User: The target is a bacterial adenylate kinase, and the binder is a nanobody. Where do they meet?
Target: MDTHIQTIKTWLGTGSINIFGLPFAGKDTQGRLFANYLEGVLISGGDILRKSQSNLELQRIMAAGEIIPTSLWEEIVVPFLANPEFAQKPLILSEVGRLQGEERIVEKATLATGHPQKAVILLQLTDQEVWNRFDAAQQEGDRGERADDRRDVIQTRLDSYHHKVMPVIEHYRSNGLLIEVDGAQSRQDVTEQIITSLVARAT
Starting nanobody: QVQLQESGGGLVQAGGSLRLSCKASGILLRFYLVTWYRQAPGKERELVALINKDDIIWTVDSVKGRFTISRDNVQNTVYLEMNNLKPEDTAVYYCNAALPGTRDVYWGQGTQVTVSS

Modelled complex:
Amino acid sequence: MDTHIQTIKTWLGTGSINIFGLPFAGKDTQGRLFANYLEGVLISGGDILRKSQSNLELQRIMAAGEIIPTSLWEEIVVPFLANPEFAQKPLILSEVGRLQGEERIVEKATLATGHPQKAVILLQLTDQEVWNRFDAAQQEGDRGERADDRRDVIQTRLDSYHHKVMPVIEHYRSNGLLIEVDGAQSRQDVTEQIITSLVARAT
Amino acid sequence: QVQLQESGGGLVQAGGSLRLSCKASGILLRFYLVTWYRQAPGKERELVALINKDDIIWTVDSVKGRFTISRDNVQNTVYLEMNNLKPEDTAVYYCNAALPGTRDVYWGQGTQVTVSS
């Protein structure tokens, strides 16, 4: 494990890994684990947007429920990734650039700022497995009442994944960056498969 | 001892031009991500343009087509050529150099650019 992690760190340098997955696939959990293992910075799309809260045009667009234009999104993402505090670290991206057109911005921004995207990981689940995990979380009753735990929110995310996110995944597949991982495994086995796949890329 | 020294600022009329220089000693800018930032009074510092070790360049949209970043490896200097200057370009301009994978991050002292209408 430690030798494999060191191999990945040497190969990754200050580059980035972007982790995608269906709802409940565990992309946030794996992102946190690998940011810790690789001594990197975990970054989500939400983190980038929260940093830009003072941008009045962005706030207007978000309040209107509109899609952020790619040119505005680029102007938010590049300065965020250029942060000198990130210069010495790899980035673990949690599904950053999931909408069509944004993937090219992420590729440009990561390359320009010294964090080239070196792998894209897709944590795969079937829709049925997503619903099984949703139902299990509702049974515990301790998941709370967050909007994204509601059934209609999950259905919207599944629809978005199949219709809007898949073209982005196909872009990464065609460029040879995509690593597909069975998300139905235990957390440990998912982590092991990710490590094995990254080591294979590093050698 | 590493130092970044900005120069080339000053007072200029709207529509005019300036060329800022960021000259380094103690490091070779060839290997660094070099970024120009600016900060106007009462505003947050903003990224204006960058150039990385592979000569990949990015500029913020508000100055695109007017500002050009470049590097001269013989002079160990990064330039920001600013054309068609506008009053909203008035700011202190800072040079930053960062070596990816290290703690080598350096800032210059800043140079004032003032654009009068």

Advisor: Mainly on the target's helical residues E74, E75, V78, P79, P84, A87 and L111 to T113, plus loop residue Q88. Numbering is sequential along each chain, not by an antibody scheme. All structures and binding outcomes here are computed predictions, not measurements.

User: The binder's L99, in CDR3, has no steady target contact. Would L99R be a step backward?

Advisor: No, a predicted step forward, so this mutant becomes the parent. R99 only grazes target A87, too little to explain the gain.

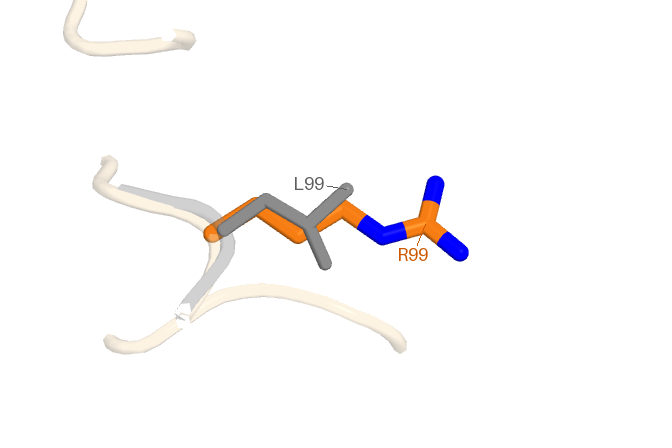
L99R, with no target residue near enough to draw; close-ups show old side chains gray, new ones orange and target residues blue. These views use one predicted model apiece and draw its polar contacts as dashes; some don't hold up in repeat predictions, and the text doesn't count them.

User: I56, in CDR2, rests against target L111 and A112. Is I56V expected to increase affinity?

Advisor: No, a decrease is expected. Valine keeps A112 but loses L111, probably because it is a carbon too short.

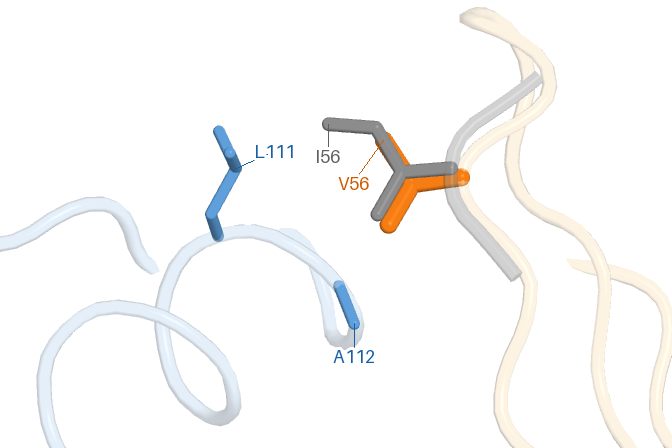
I56V with target L111 and A112.

User: P100, in CDR3, brushes target T14 and A87. Does P100R bind better or worse than the parent?

Advisor: Far worse, by prediction. No reliable binding arrangement emerges. Proline may be holding the loop in shape, and a long, charged replacement may also fit poorly.

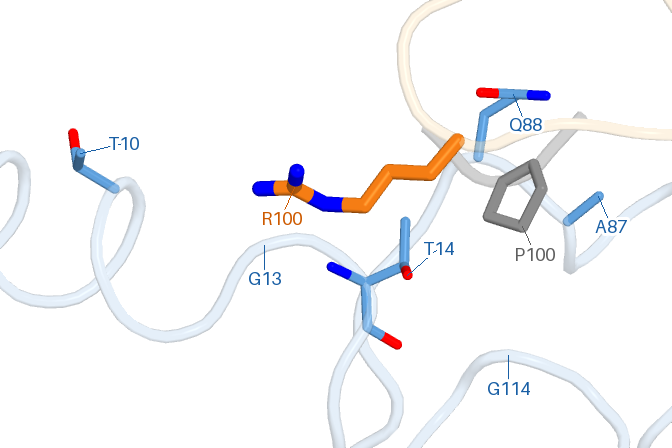
P100R with nearby target residues, including T14, A87 and G114.

User: I'm tempted to drop P100L, at the same position, from the panel. Would I miss a better binder?

Advisor: No, drop it; predicted binding declines, though less than with arginine. Leucine lies against target A87 and G114, but those contacts apparently cannot replace proline's backbone restraint.

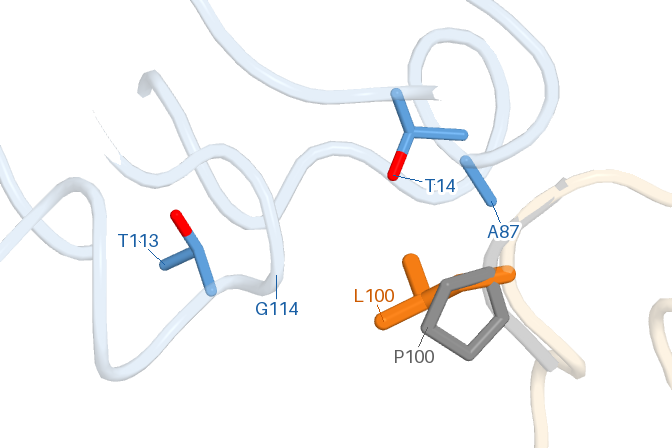
P100L with target T14, A87, T113 and G114.

User: W58, in CDR2, hydrogen-bonds to target E74 and covers E74, E75, V78 and P79. If I introduce W58V, does binding go down?

Advisor: Yes, it drops sharply in the prediction, and the binder's placement becomes uncertain. Valine has neither the broad ring nor its NH donor, and both probably help anchor the binder.

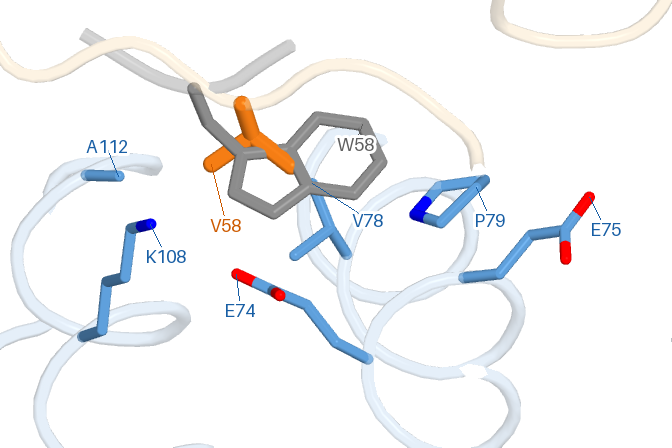
W58V with nearby target residues, including E74, E75, V78 and P79.

User: A98, in CDR3, just reaches target A87. Would A98V be a setback?

Advisor: No, it is a predicted advance, and the parent is now L99R/A98V. Valine nestles against target P84 and A87. Its extra methyl groups likely fill a small nonpolar gap, outweighing a lost contact between binder V60 and target E75.

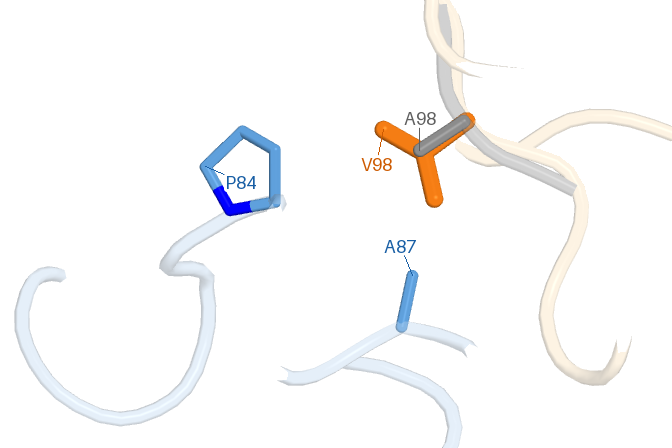
A98V with target P84 and A87.

User: With V98 now against target P84 and A87, should V98W raise affinity?

Advisor: No, a large decrease is expected. Tryptophan touches the same residues, so the contacts alone don't explain it; the ring may be too bulky to sit comfortably.

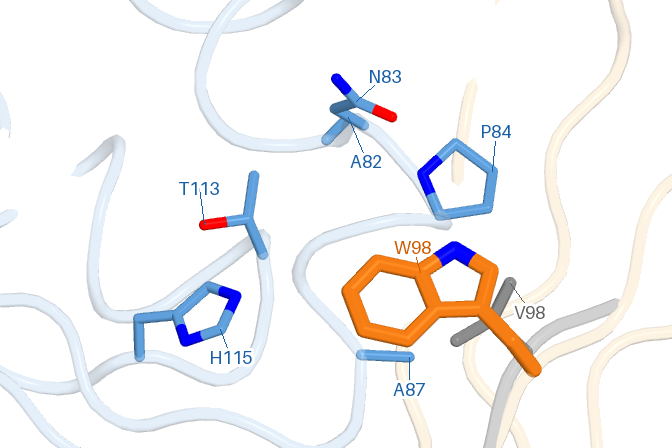
V98W with nearby target residues, including P84, A87 and T113.

User: L33, in CDR1, leans on target T113. Tell me whether L33H is better or worse than the parent.

Advisor: Worse, as modelled. Histidine contacts target G114 instead, and binder R103 loses target Q88. A flat, polar ring seems to suit T113 less well than leucine does.

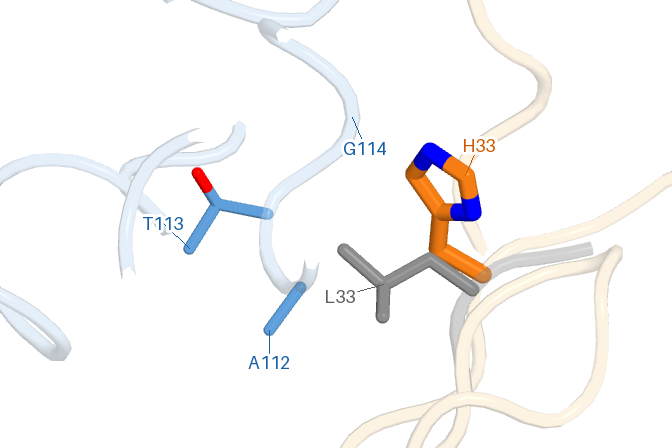
L33H with target A112, T113 and G114.

User: N52, in CDR2, hydrogen-bonds to the backbone of target L111 and A112. Would skipping N52G cost me a better binder?

Advisor: No, predicted binding declines steeply. Glycine makes no lasting target contact, presumably because it has no side chain to form those bonds.

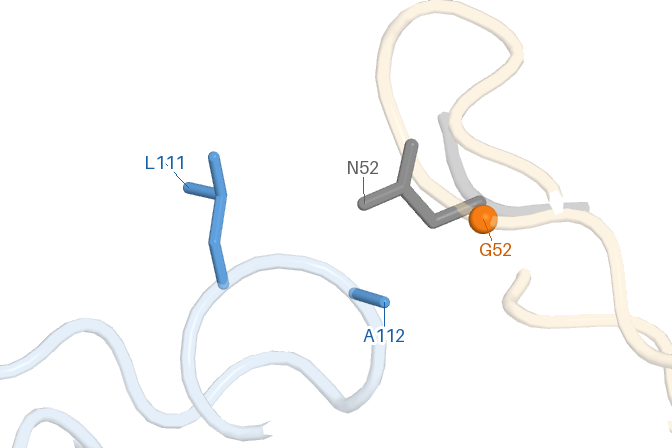
N52G with target L111 and A112.

User: If I replace that same asparagine using N52I, does binding go down?

Advisor: Yes, it is predicted to fall a long way, with no dependable complex. Isoleucine is similar in size but has no amide, suggesting that filling the space is not enough.

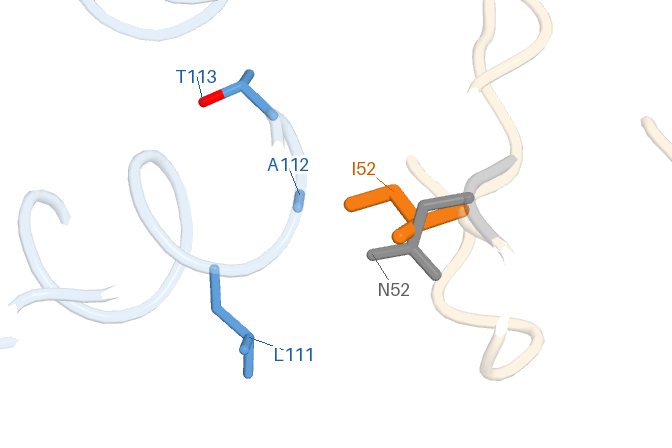
N52I laid onto the parent's pose, with target L111, A112 and T113.

User: Back to V98 and its contacts with target P84 and A87. Would V98N be a step backward?

Advisor: Yes, modelled binding worsens. Asparagine keeps only A87, and binder V105 also loses P84. A polar amide is probably a poor partner for this nonpolar patch.

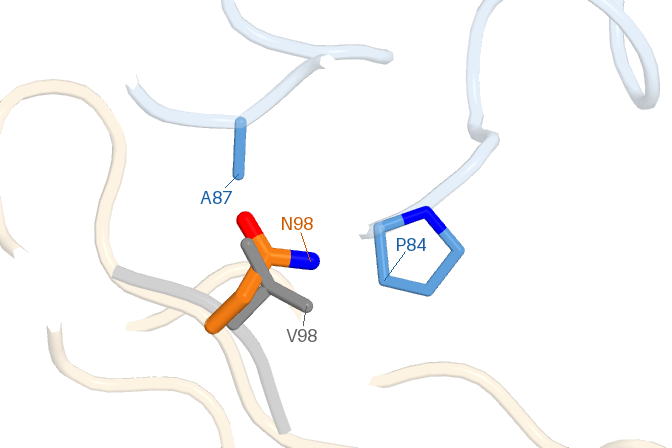
V98N with target P84 and A87.

User: R103, in CDR3, lies against target Q88. Is R103K expected to increase affinity?

Advisor: Yes, an increase is expected, making L99R/A98V/R103K the parent. Lysine keeps both the positive charge and the Q88 contact. Its slimmer tip might fit more easily, but the contacts reveal no cause.

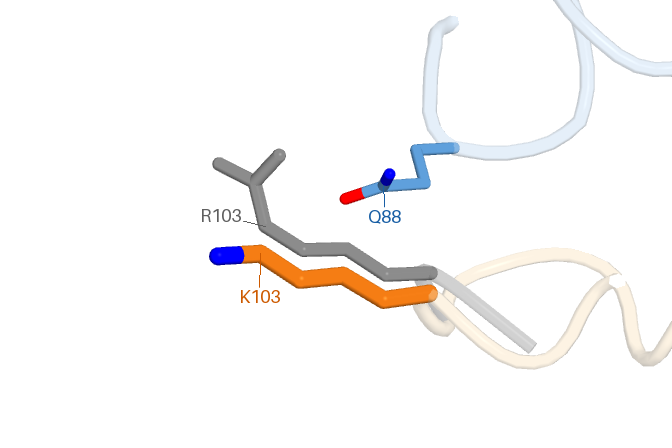
R103K with target Q88.

User: D55, in CDR2, has no consistent target contact. Does D55G leave binding better or worse?

Advisor: Worse, in the prediction. Glycine makes no steady contact either, so any effect is likely indirect, perhaps a loosening of the loop carrying N52 and I56.

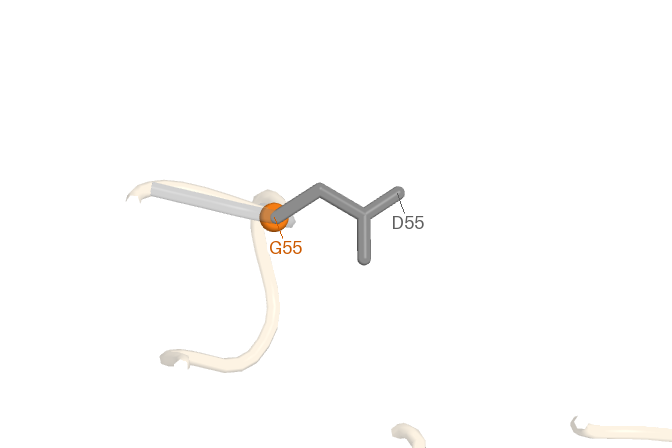
D55G, with no target residue near enough to draw.

User: I'm tempted to drop N52F, which replaces the asparagine bonded to the target's L111 and A112 backbone. Would I miss an improvement?

Advisor: No, predicted binding is much weaker. Phenylalanine meets target G114 but loses the hydrogen bonds. Small, branched and aromatic replacements all fare badly, which points to the amide.

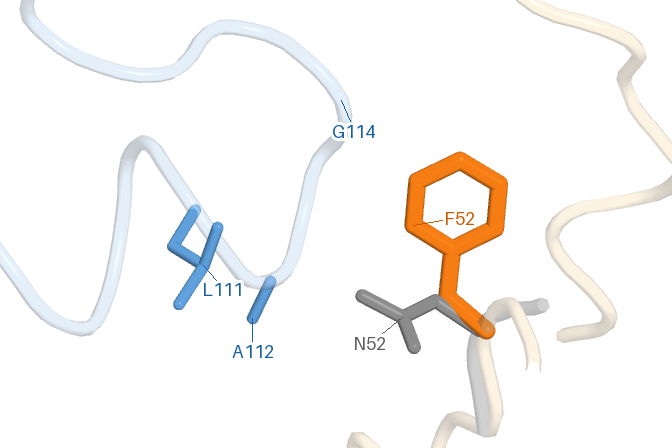
N52F with target L111, A112 and G114.

User: L50, in CDR2, lightly touches target V78, A82, A112 and T113. If I introduce L50W, does binding go down?

Advisor: Yes, a steep drop is predicted, and no convincing pose is found. Those light contacts may outline a space that accommodates leucine but not tryptophan.

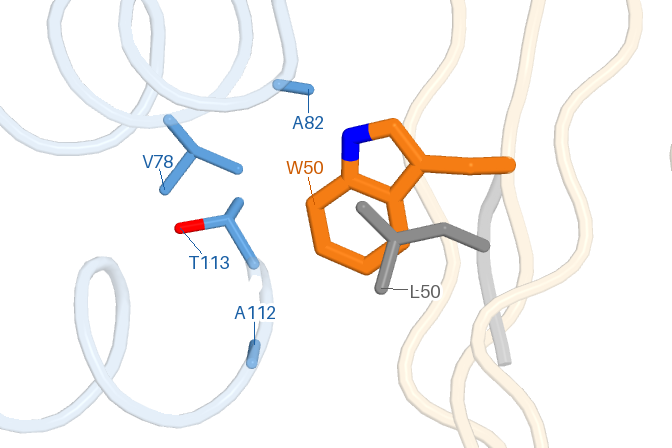
L50W with target V78, A82, A112 and T113.

User: G101, in CDR3, forms a backbone-to-backbone hydrogen bond with target A87. Would G101E be a step backward?

Advisor: Yes, a large one by prediction. Glutamate loses that bond and gains no stable contact. The close approach may require glycine's small size or backbone freedom.

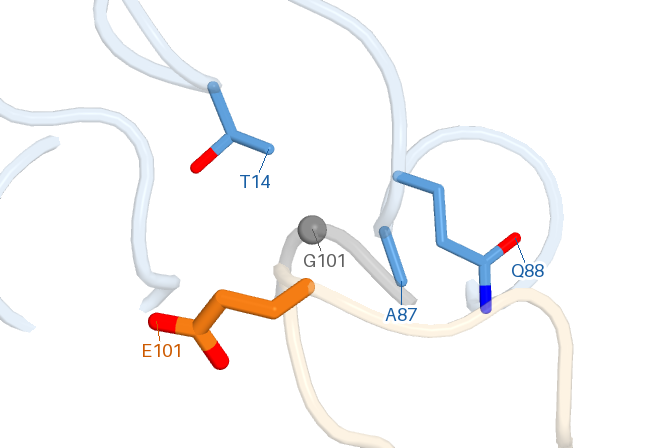
G101E with target T14, A87 and Q88.

User: Which design comes out best overall?

Advisor: L99R/A98V/R103K, which is predicted to bind far better than the start and has a confidently modelled interface.
Final nanobody: QVQLQESGGGLVQAGGSLRLSCKASGILLRFYLVTWYRQAPGKERELVALINKDDIIWTVDSVKGRFTISRDNVQNTVYLEMNNLKPEDTAVYYCNAVRPGTKDVYWGQGTQVTVSS

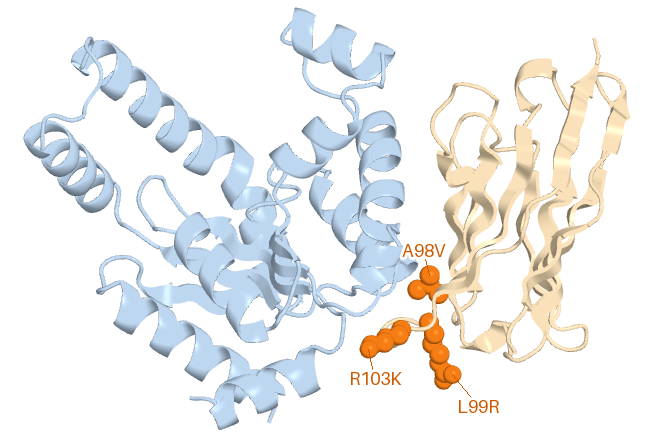
The final complex, with the target pale blue, the binder pale orange and side chains that differ from the start as orange spheres.

User: What does this target want from a binder?

Advisor: The predictions favor tryptophan at binder position 58, spanning target E74 to P79, and hydrogen bonds to the target's backbone from N52 (to L111 and A112) and G101 (to A87). Around these, they favor moderately sized nonpolar side chains: I56 at target L111 and A112, L33 at T113, L50 near V78, and V98 at P84 and A87. Binder L47, D61 and V105 also make contact but are untested.

They also prefer the binder's P100, D55, R99 and K103, for reasons the contacts leave unclear. They argue against shrinking 56 or 58, putting tryptophan at 50 or 98, making 33 or 98 polar, and giving up the hydrogen bonds at 52 and 101.